Designing a nanobody against flagellar FliJ

The target is the flagellar FliJ protein: MKGFRLDGLLRVRRVQEERTASVLASRTAKLRDSEALRARAQRELSAYGEPGTQLETLRAIAAARASSEAMLAELLAASTLLAAEVDEAKLTHDEARRRVRTLERMEAAHVEAELETELRVEQNRLDEIANGRRARGGEE

The starting nanobody, numbered sequentially rather than by an antibody scheme, is: EVQLVESGGGLVQTGDSLRLSCAASGSISSDNEMAWFRQAPGKQRELVARVSSSGSTLYADFAKVRFTISRDTAKQTVYLQMSSLRPEDTAVYYCAVLDYLTLYWGQGTQVTVSS

In silico complex, binder last:
């Protein structure tokens, strides 16, 4: 079948799509790890609000809260950048996926048109047999 | 071990342009992000723009039209071109590099935009 040239391009595009899916998975895992660190820091910050603290330890708690707030701000900044990486990876993957879907539709349309042609050729051959048209050499 | 040095801040008038530069010294992986954040007095630090190792960019909404981020991979340097500056752009601008999960910061450069 002379229309098989799309098979090579489709294979290349599927490899590209899989590569973009792998990048998206990797960036998503990085973001998940960053979010876990942030959640732990948030729990530590919340613990400093416990009642019953003596005056001399209030200064130590205030210093610990300030340090934890600074660490949380750092983790928020990292999560912001990692979320941007995930968004970019998702857009790249979505584009690669659309390219594959487009080629699959083109291939399916080509196969359907070829099948219709084969069915019409077969019907014309049967009509020619029934009418003896083969002996006349008519053209279309 | 990675150090970031910003430059290019200053006092300017509304409508002026500034170009910020940030050079990273030390070894960072080729798969890193470079970014600019800013922090106005009494506010949280916010993303201005970032550029990936592939050159893809993302901008905060306030920056999309007026600011351009770029990088020079050979020099390990990130730039922020700021145009049509407004008083609300007044802040300390921080360079950031995310190398895997490690986030490095510069000391910041002050940008002040007067009316």

All structures and outcomes here are computed predictions, with no measurements behind them.

How do E to M at position 33 and L to A at position 58 affect the nanobody's binding?

Result: Predicted binding is about the same, so the starting design remains the current lead. In CDR1, M33 keeps the contacts with target L81 and E85 without placing a negative charge beside E85. In CDR2, A58 no longer reaches target A84, and binder R50 loses its hydrogen bond to that residue's backbone. Gains and losses may cancel.

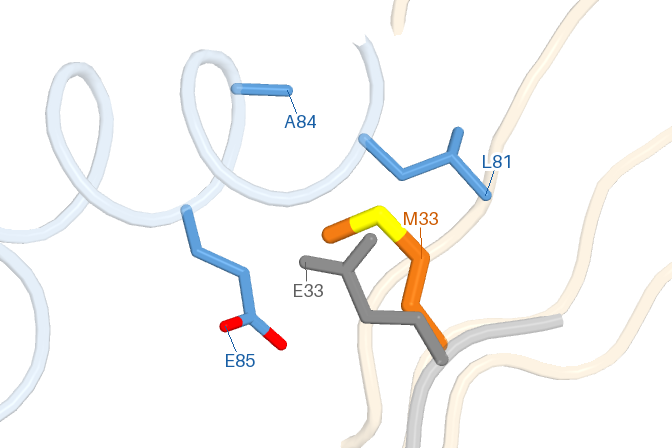
E to M at position 33 near target L81, A84 and E85, with the old side chain gray, the new one orange and target residues blue. Each close-up shows one of several predicted models, with close polar atoms joined by dashes; some don't hold up in repeat predictions, and the text doesn't count them.

Do S to E at position 56 and L to T at position 103 impair binding?

Result: Yes, predicted binding is severely impaired, and no reliable binding arrangement emerges. In the current lead, S56 in CDR2 hydrogen-bonds to target E88, while L103 in CDR3 rests against target A77 and A78. Glutamate may repel E88, and the smaller, polar threonine may cover the alanines poorly.

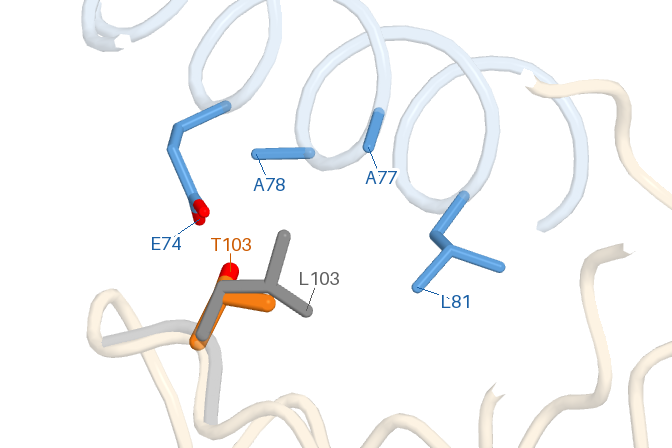
L to T at position 103, overlaid on the earlier pose near target A77 and A78.

What is the verdict on S to P at position 56 with L to Y at position 103?

Result: Unfavorable, with weaker predicted binding and an uncertain placement on the target. Proline cannot make serine's hydrogen bond to target E88, and tyrosine may be too bulky for leucine's place against target A77 and A78.

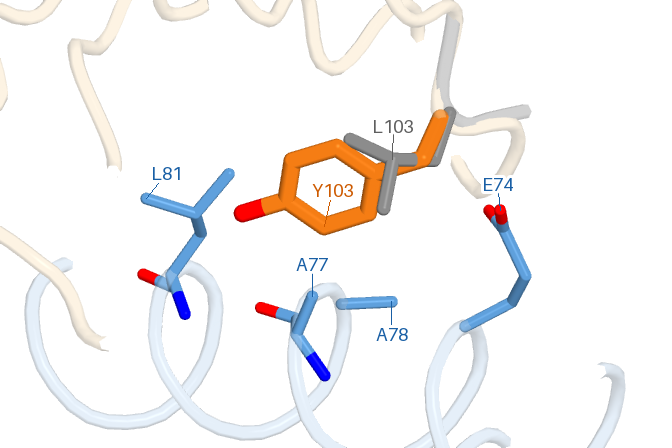
L to Y at position 103, overlaid on the earlier pose near target A77 and A78.

Weaker or stronger: the binder with S to G at position 54 and L to G at position 98?

Result: Much weaker in the prediction, with no dependable structure of the complex. Glycine removes both the CDR2 hydroxyl that bonds to target E88 and the CDR3 side chain lying against target L81 and L82. Losing that hydrophobic contact is plausibly costly, and glycines may also loosen the loops.

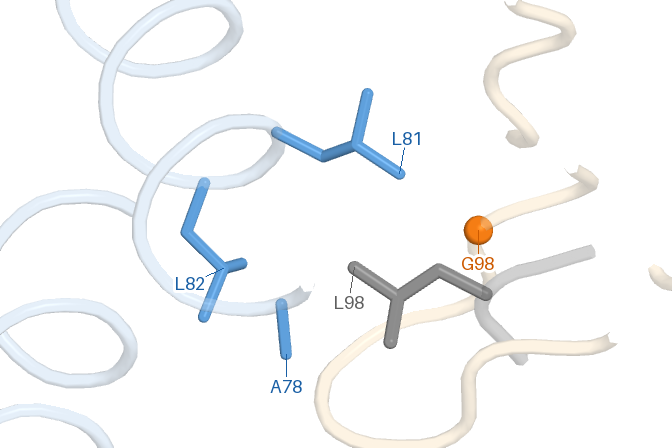
L to G at position 98, with target A78, L81 and L82.

Is the variant with S to A at both positions 54 and 56 a better binder than the current lead?

Result: Yes, it is predicted to bind better, and it becomes the current lead. Both serine hydrogen bonds to target E88 disappear. Binder A54 only grazes that glutamate, A56 still rests against it, and S52 now supplies a hydrogen bond. The two hydroxyls seem dispensable when a neighbor can take over.

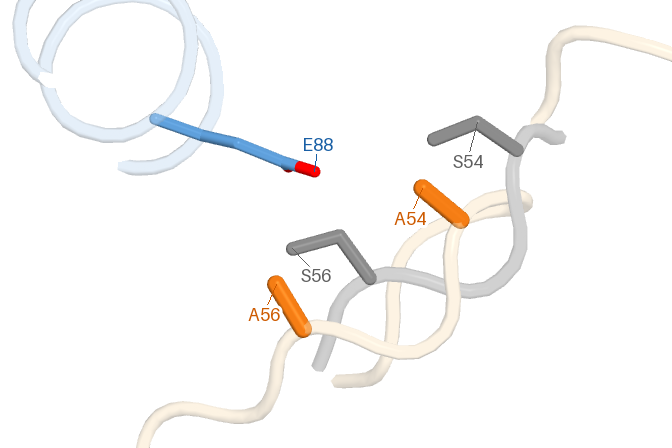
S to A at positions 54 and 56, beside target E88.

What is the impact of N to D at position 32 and E to K at position 33?

Result: Predicted binding strength falls sharply. Binder position 32 makes no lasting target contact before or after. K33 touches target E85 but forms no salt bridge and gives up target L81, while binder R50 loses its hold on target A84. These losses may outweigh any benefit from reversing the charge.

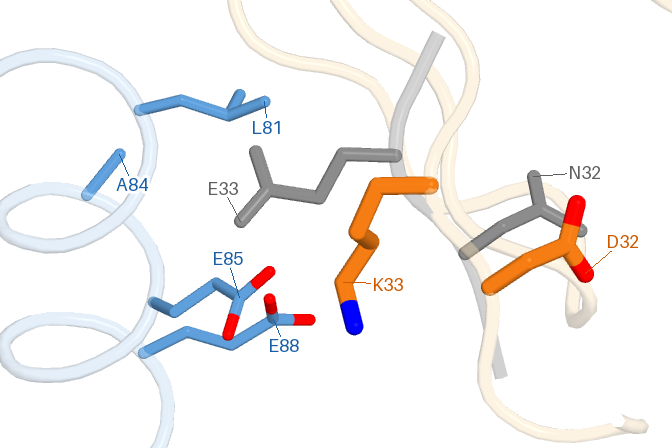
N to D at position 32 and E to K at position 33, with target L81, A84, E85 and E88.

Does E to K at position 33 impair binding when paired with Y to F at position 100?

Result: Yes, predicted binding suffers greatly, and the binder cannot be placed reliably. In the current lead, E33 touches target L81 and E85, and Y100 in CDR3 lies against target K30. Phenylalanine keeps the ring, so suspicion falls on the recurring lysine, though neither substitution is tested alone.

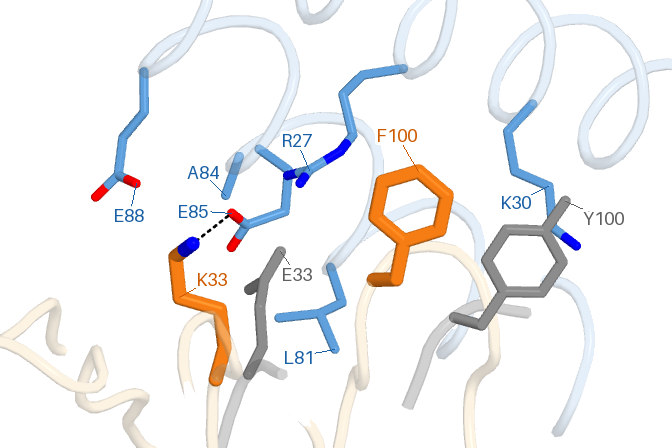
E to K at position 33 and Y to F at position 100, with target K30, L81 and E85.

What is the verdict on R to K at position 50 and L to R at position 98?

Result: Very unfavorable, with much weaker predicted binding and no trustworthy pose. R50 in CDR2 contacts target L81 and A84 and forms a salt bridge with E88. Lysine keeps the charge but may not reproduce that network. Arginine at 98 would bring a charge to the target's hydrophobic L81 and L82.

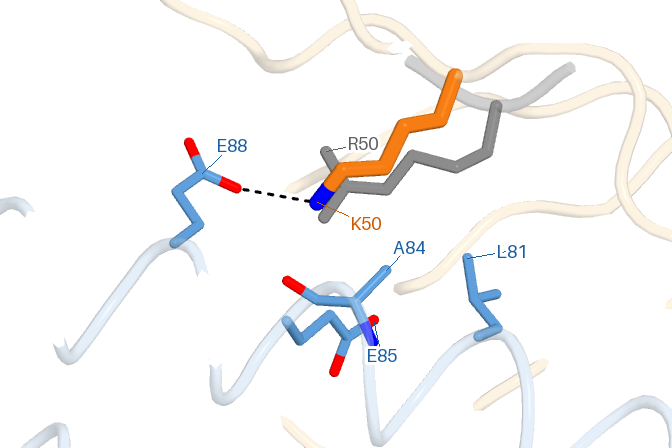
R to K at position 50, with target L81, A84, E85 and E88.

Weaker or stronger: L to G at position 98 with T to W at position 102?

Result: Far weaker, as modelled, with the complex left unresolved. The leucine covering target L81 and L82 is again removed. Binder T102 has no stable target contact, and a large aromatic there evidently does not compensate.

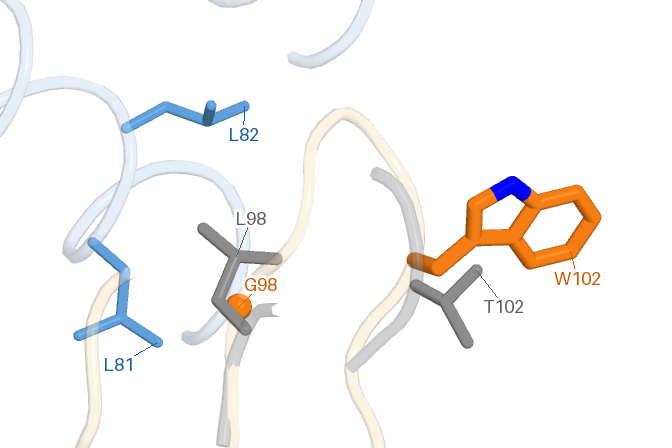
L to G at position 98 and T to W at position 102, with target L81 and L82.

Do D to N at position 31 and S to T at position 52 make a better binder?

Result: No, it is predicted to be a far poorer binder, with no clear way of sitting on the target. Asparagine removes the charge behind the CDR1 salt bridge to target R27. Threonine keeps a hydroxyl, but its extra methyl may disturb the hydrogen bond to target E88. Even conservative substitutions can be costly.

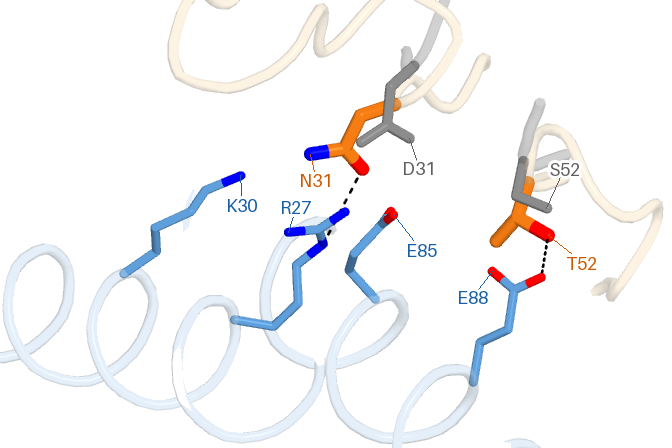
D to N at position 31 and S to T at position 52, with target R27, K30, E85 and E88.

What effect do S to L at position 52 and Y to D at position 100 have?

Result: Predicted binding is essentially unaffected, and the current lead stays. L52 trades the hydrogen bond for contact with target A84, E85 and E88, while D100 replaces ring contact with a salt bridge to target K30. Binder S53 gains hydrogen bonds to target E85, but framework L47 leaves target T80. New contacts need not bring a net gain.

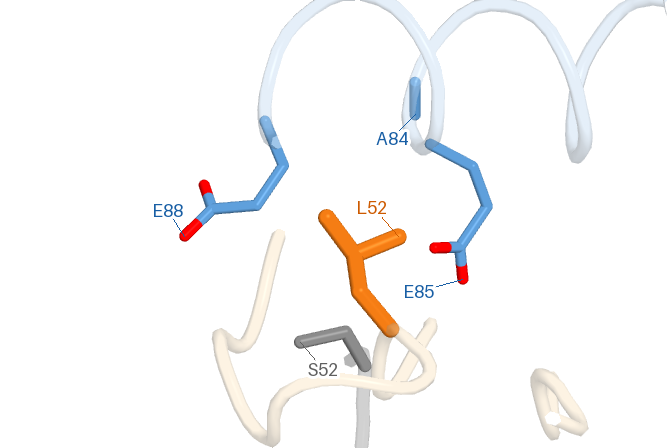
S to L at position 52, with target A84, E85 and E88.

Do E to D at position 33 and L to P at position 101 impair binding?

Result: No, predicted binding improves, and this variant becomes the current lead. The shorter D33 leaves target L81 but stays against E85, despite their like charges. P101 gives up leucine's contact with target K30, while binder Y100 now also reaches target L82. Proline may reshape CDR3 helpfully, but the contacts do not settle which substitution matters.

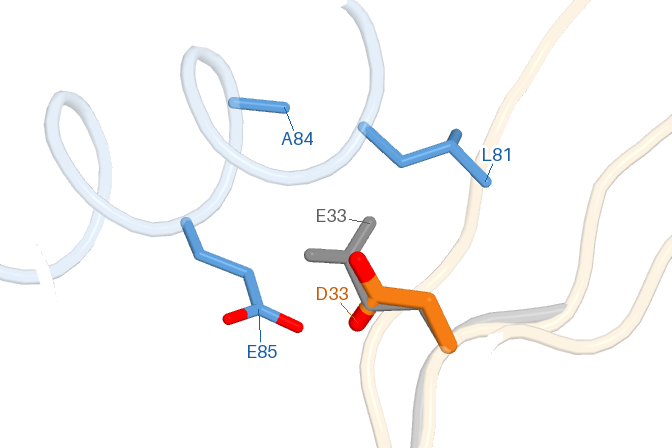
E to D at position 33, with target L81, A84 and E85.

What is the verdict on R to V at position 50 and L to Q at position 103?

Result: Unfavorable, with a large predicted loss and no convincing pose. Valine cannot form arginine's salt bridge to target E88, and glutamine offers a polar amide to the nonpolar target A77 and A78. Either could be responsible.

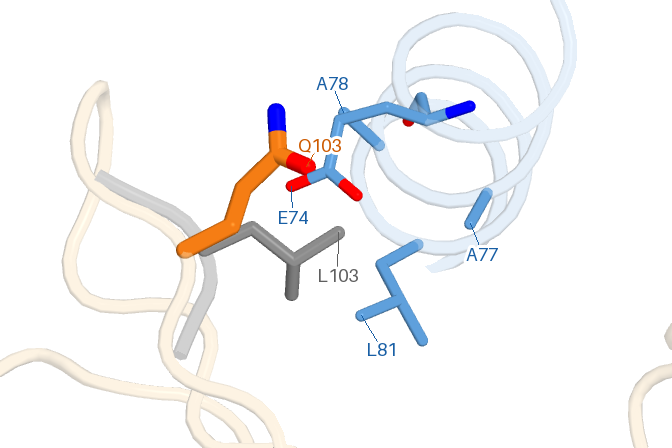
L to Q at position 103, overlaid on the earlier pose near target A77 and A78.

Weaker or stronger: Y to V at position 100 with L to G at position 103?

Result: Much weaker by prediction, and the new contacts are uncertain. Both substitutions shrink CDR3 side chains. Valine probably cannot span target K30 and L82 as tyrosine does, and glycine has nothing to lay against target A77 and A78.

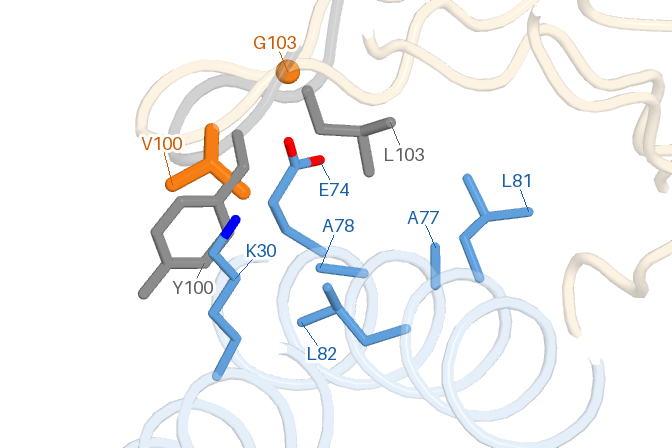
Y to V at position 100 and L to G at position 103, overlaid on the earlier pose near target K30, A77, A78 and L82.

Does the variant with D to Y at position 31 and A to I at position 35 outdo the current lead?

Result: No, it is expected to bind far more poorly, and its position on the target is unclear. Tyrosine forfeits the salt bridge to target R27. Isoleucine may crowd target L81, where the small A35 of CDR1 already makes contact.

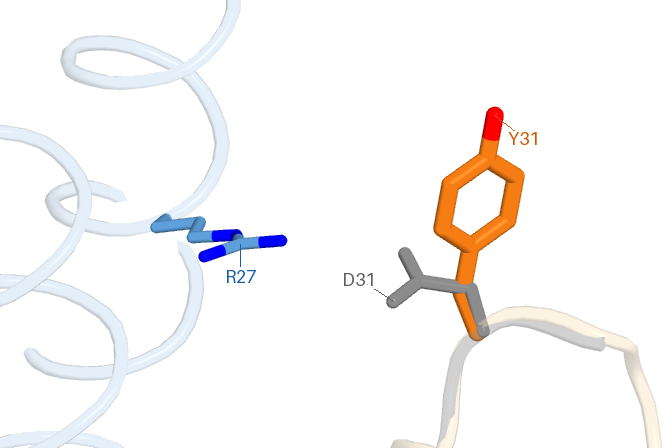
D to Y at position 31, overlaid on the earlier pose near target R27.

How does binding respond to D to W at position 31 and L to Y at position 103?

Result: Computed binding strength drops steeply, leaving no reliable arrangement. Tryptophan offers no negative charge to target R27, and tyrosine again replaces the leucine on target A77 and A78. Aromatic bulk seems a poor replacement for matched charge and shape.

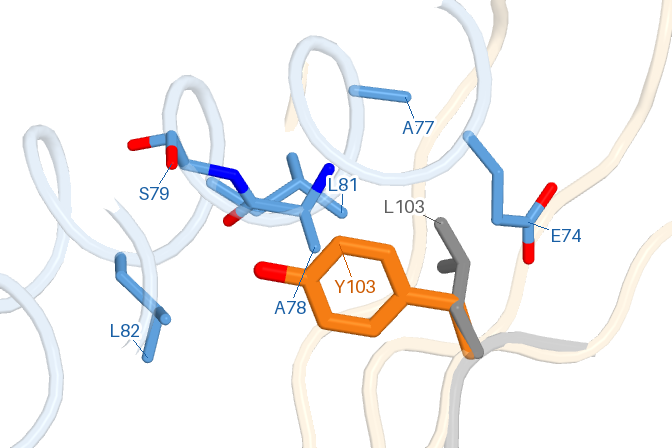
L to Y at position 103, overlaid on the earlier pose near target E74, A77, A78 and L81.

Do D to K at position 33 and Y to F at position 100 impair binding?

Result: Yes, predicted binding is impaired. K33 forms salt bridges with target E85 and E88, and F100 keeps target K30 and L82 while adding R27. However, binder D31 loses its salt bridge to R27, S52 its hydrogen bond to E88, and R50 its contact with target A84. The new charge pairs may cost more than they bring.

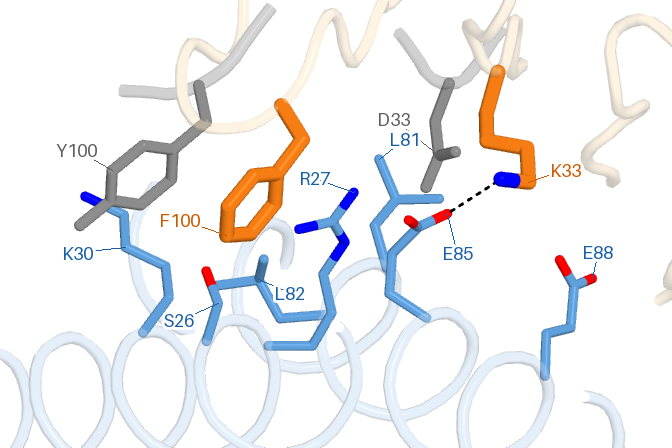
D to K at position 33 and Y to F at position 100, with target R27, K30, L82, E85 and E88.

What is the verdict on D to Q at position 33 and L to R at position 103?

Result: Strongly unfavorable for predicted binding, with no dependable pose. Glutamine removes the like charge beside target E85, but the long, charged arginine probably suits target A77 and A78 much less than leucine does.

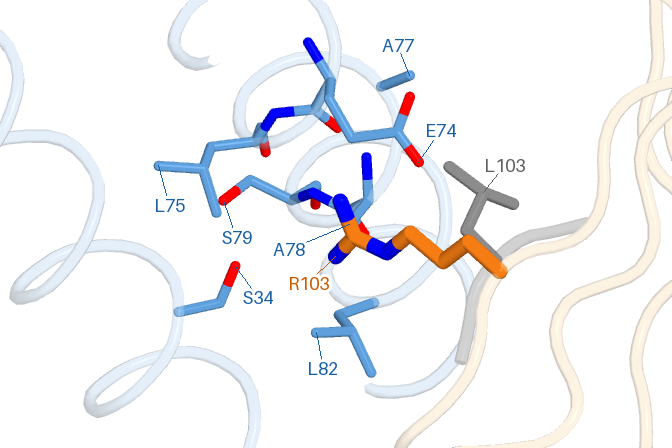
L to R at position 103, overlaid on the earlier pose near target E74, A77 and A78.

The best design overall carries S to A at positions 54 and 56, E to D at position 33 and L to P at position 101. It is predicted to bind far better than the start, with moderate confidence in its modelled interface.

Its sequence is: EVQLVESGGGLVQTGDSLRLSCAASGSISSDNDMAWFRQAPGKQRELVARVSSAGATLYADFAKVRFTISRDTAKQTVYLQMSSLRPEDTAVYYCAVLDYPTLYWGQGTQVTVSS

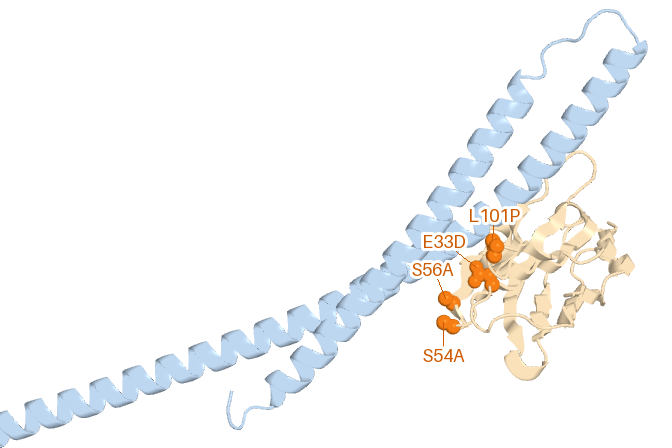
The final complex, with the target pale blue, the binder pale orange and side chains that differ from the start as orange spheres.

What, then, does FliJ want from a binder? The predictions favor nonpolar cover along the target helix bearing A77, A78, T80, L81 and L82. The binder supplies it through leucines at 98 and 103, a small A35, and framework F37, L47 and W105, the last also hydrogen-bonding to target E74. The ring of binder Y100 links target K30 and L82.

Around that core, they favor an acidic residue at binder position 31 for target R27, and arginine at 50 for target E88. Near E88, serine at 52 works well with alanines at 54 and 56, and aspartate at 33 is favored together with proline at 101.

The predictions argue against lysine at 33, removing the charge at 31, replacing R50, or exchanging either core leucine for glycine or a polar or charged residue. Because substitutions come in pairs, each of these preferences is an inference, best supported where it recurs with different partners.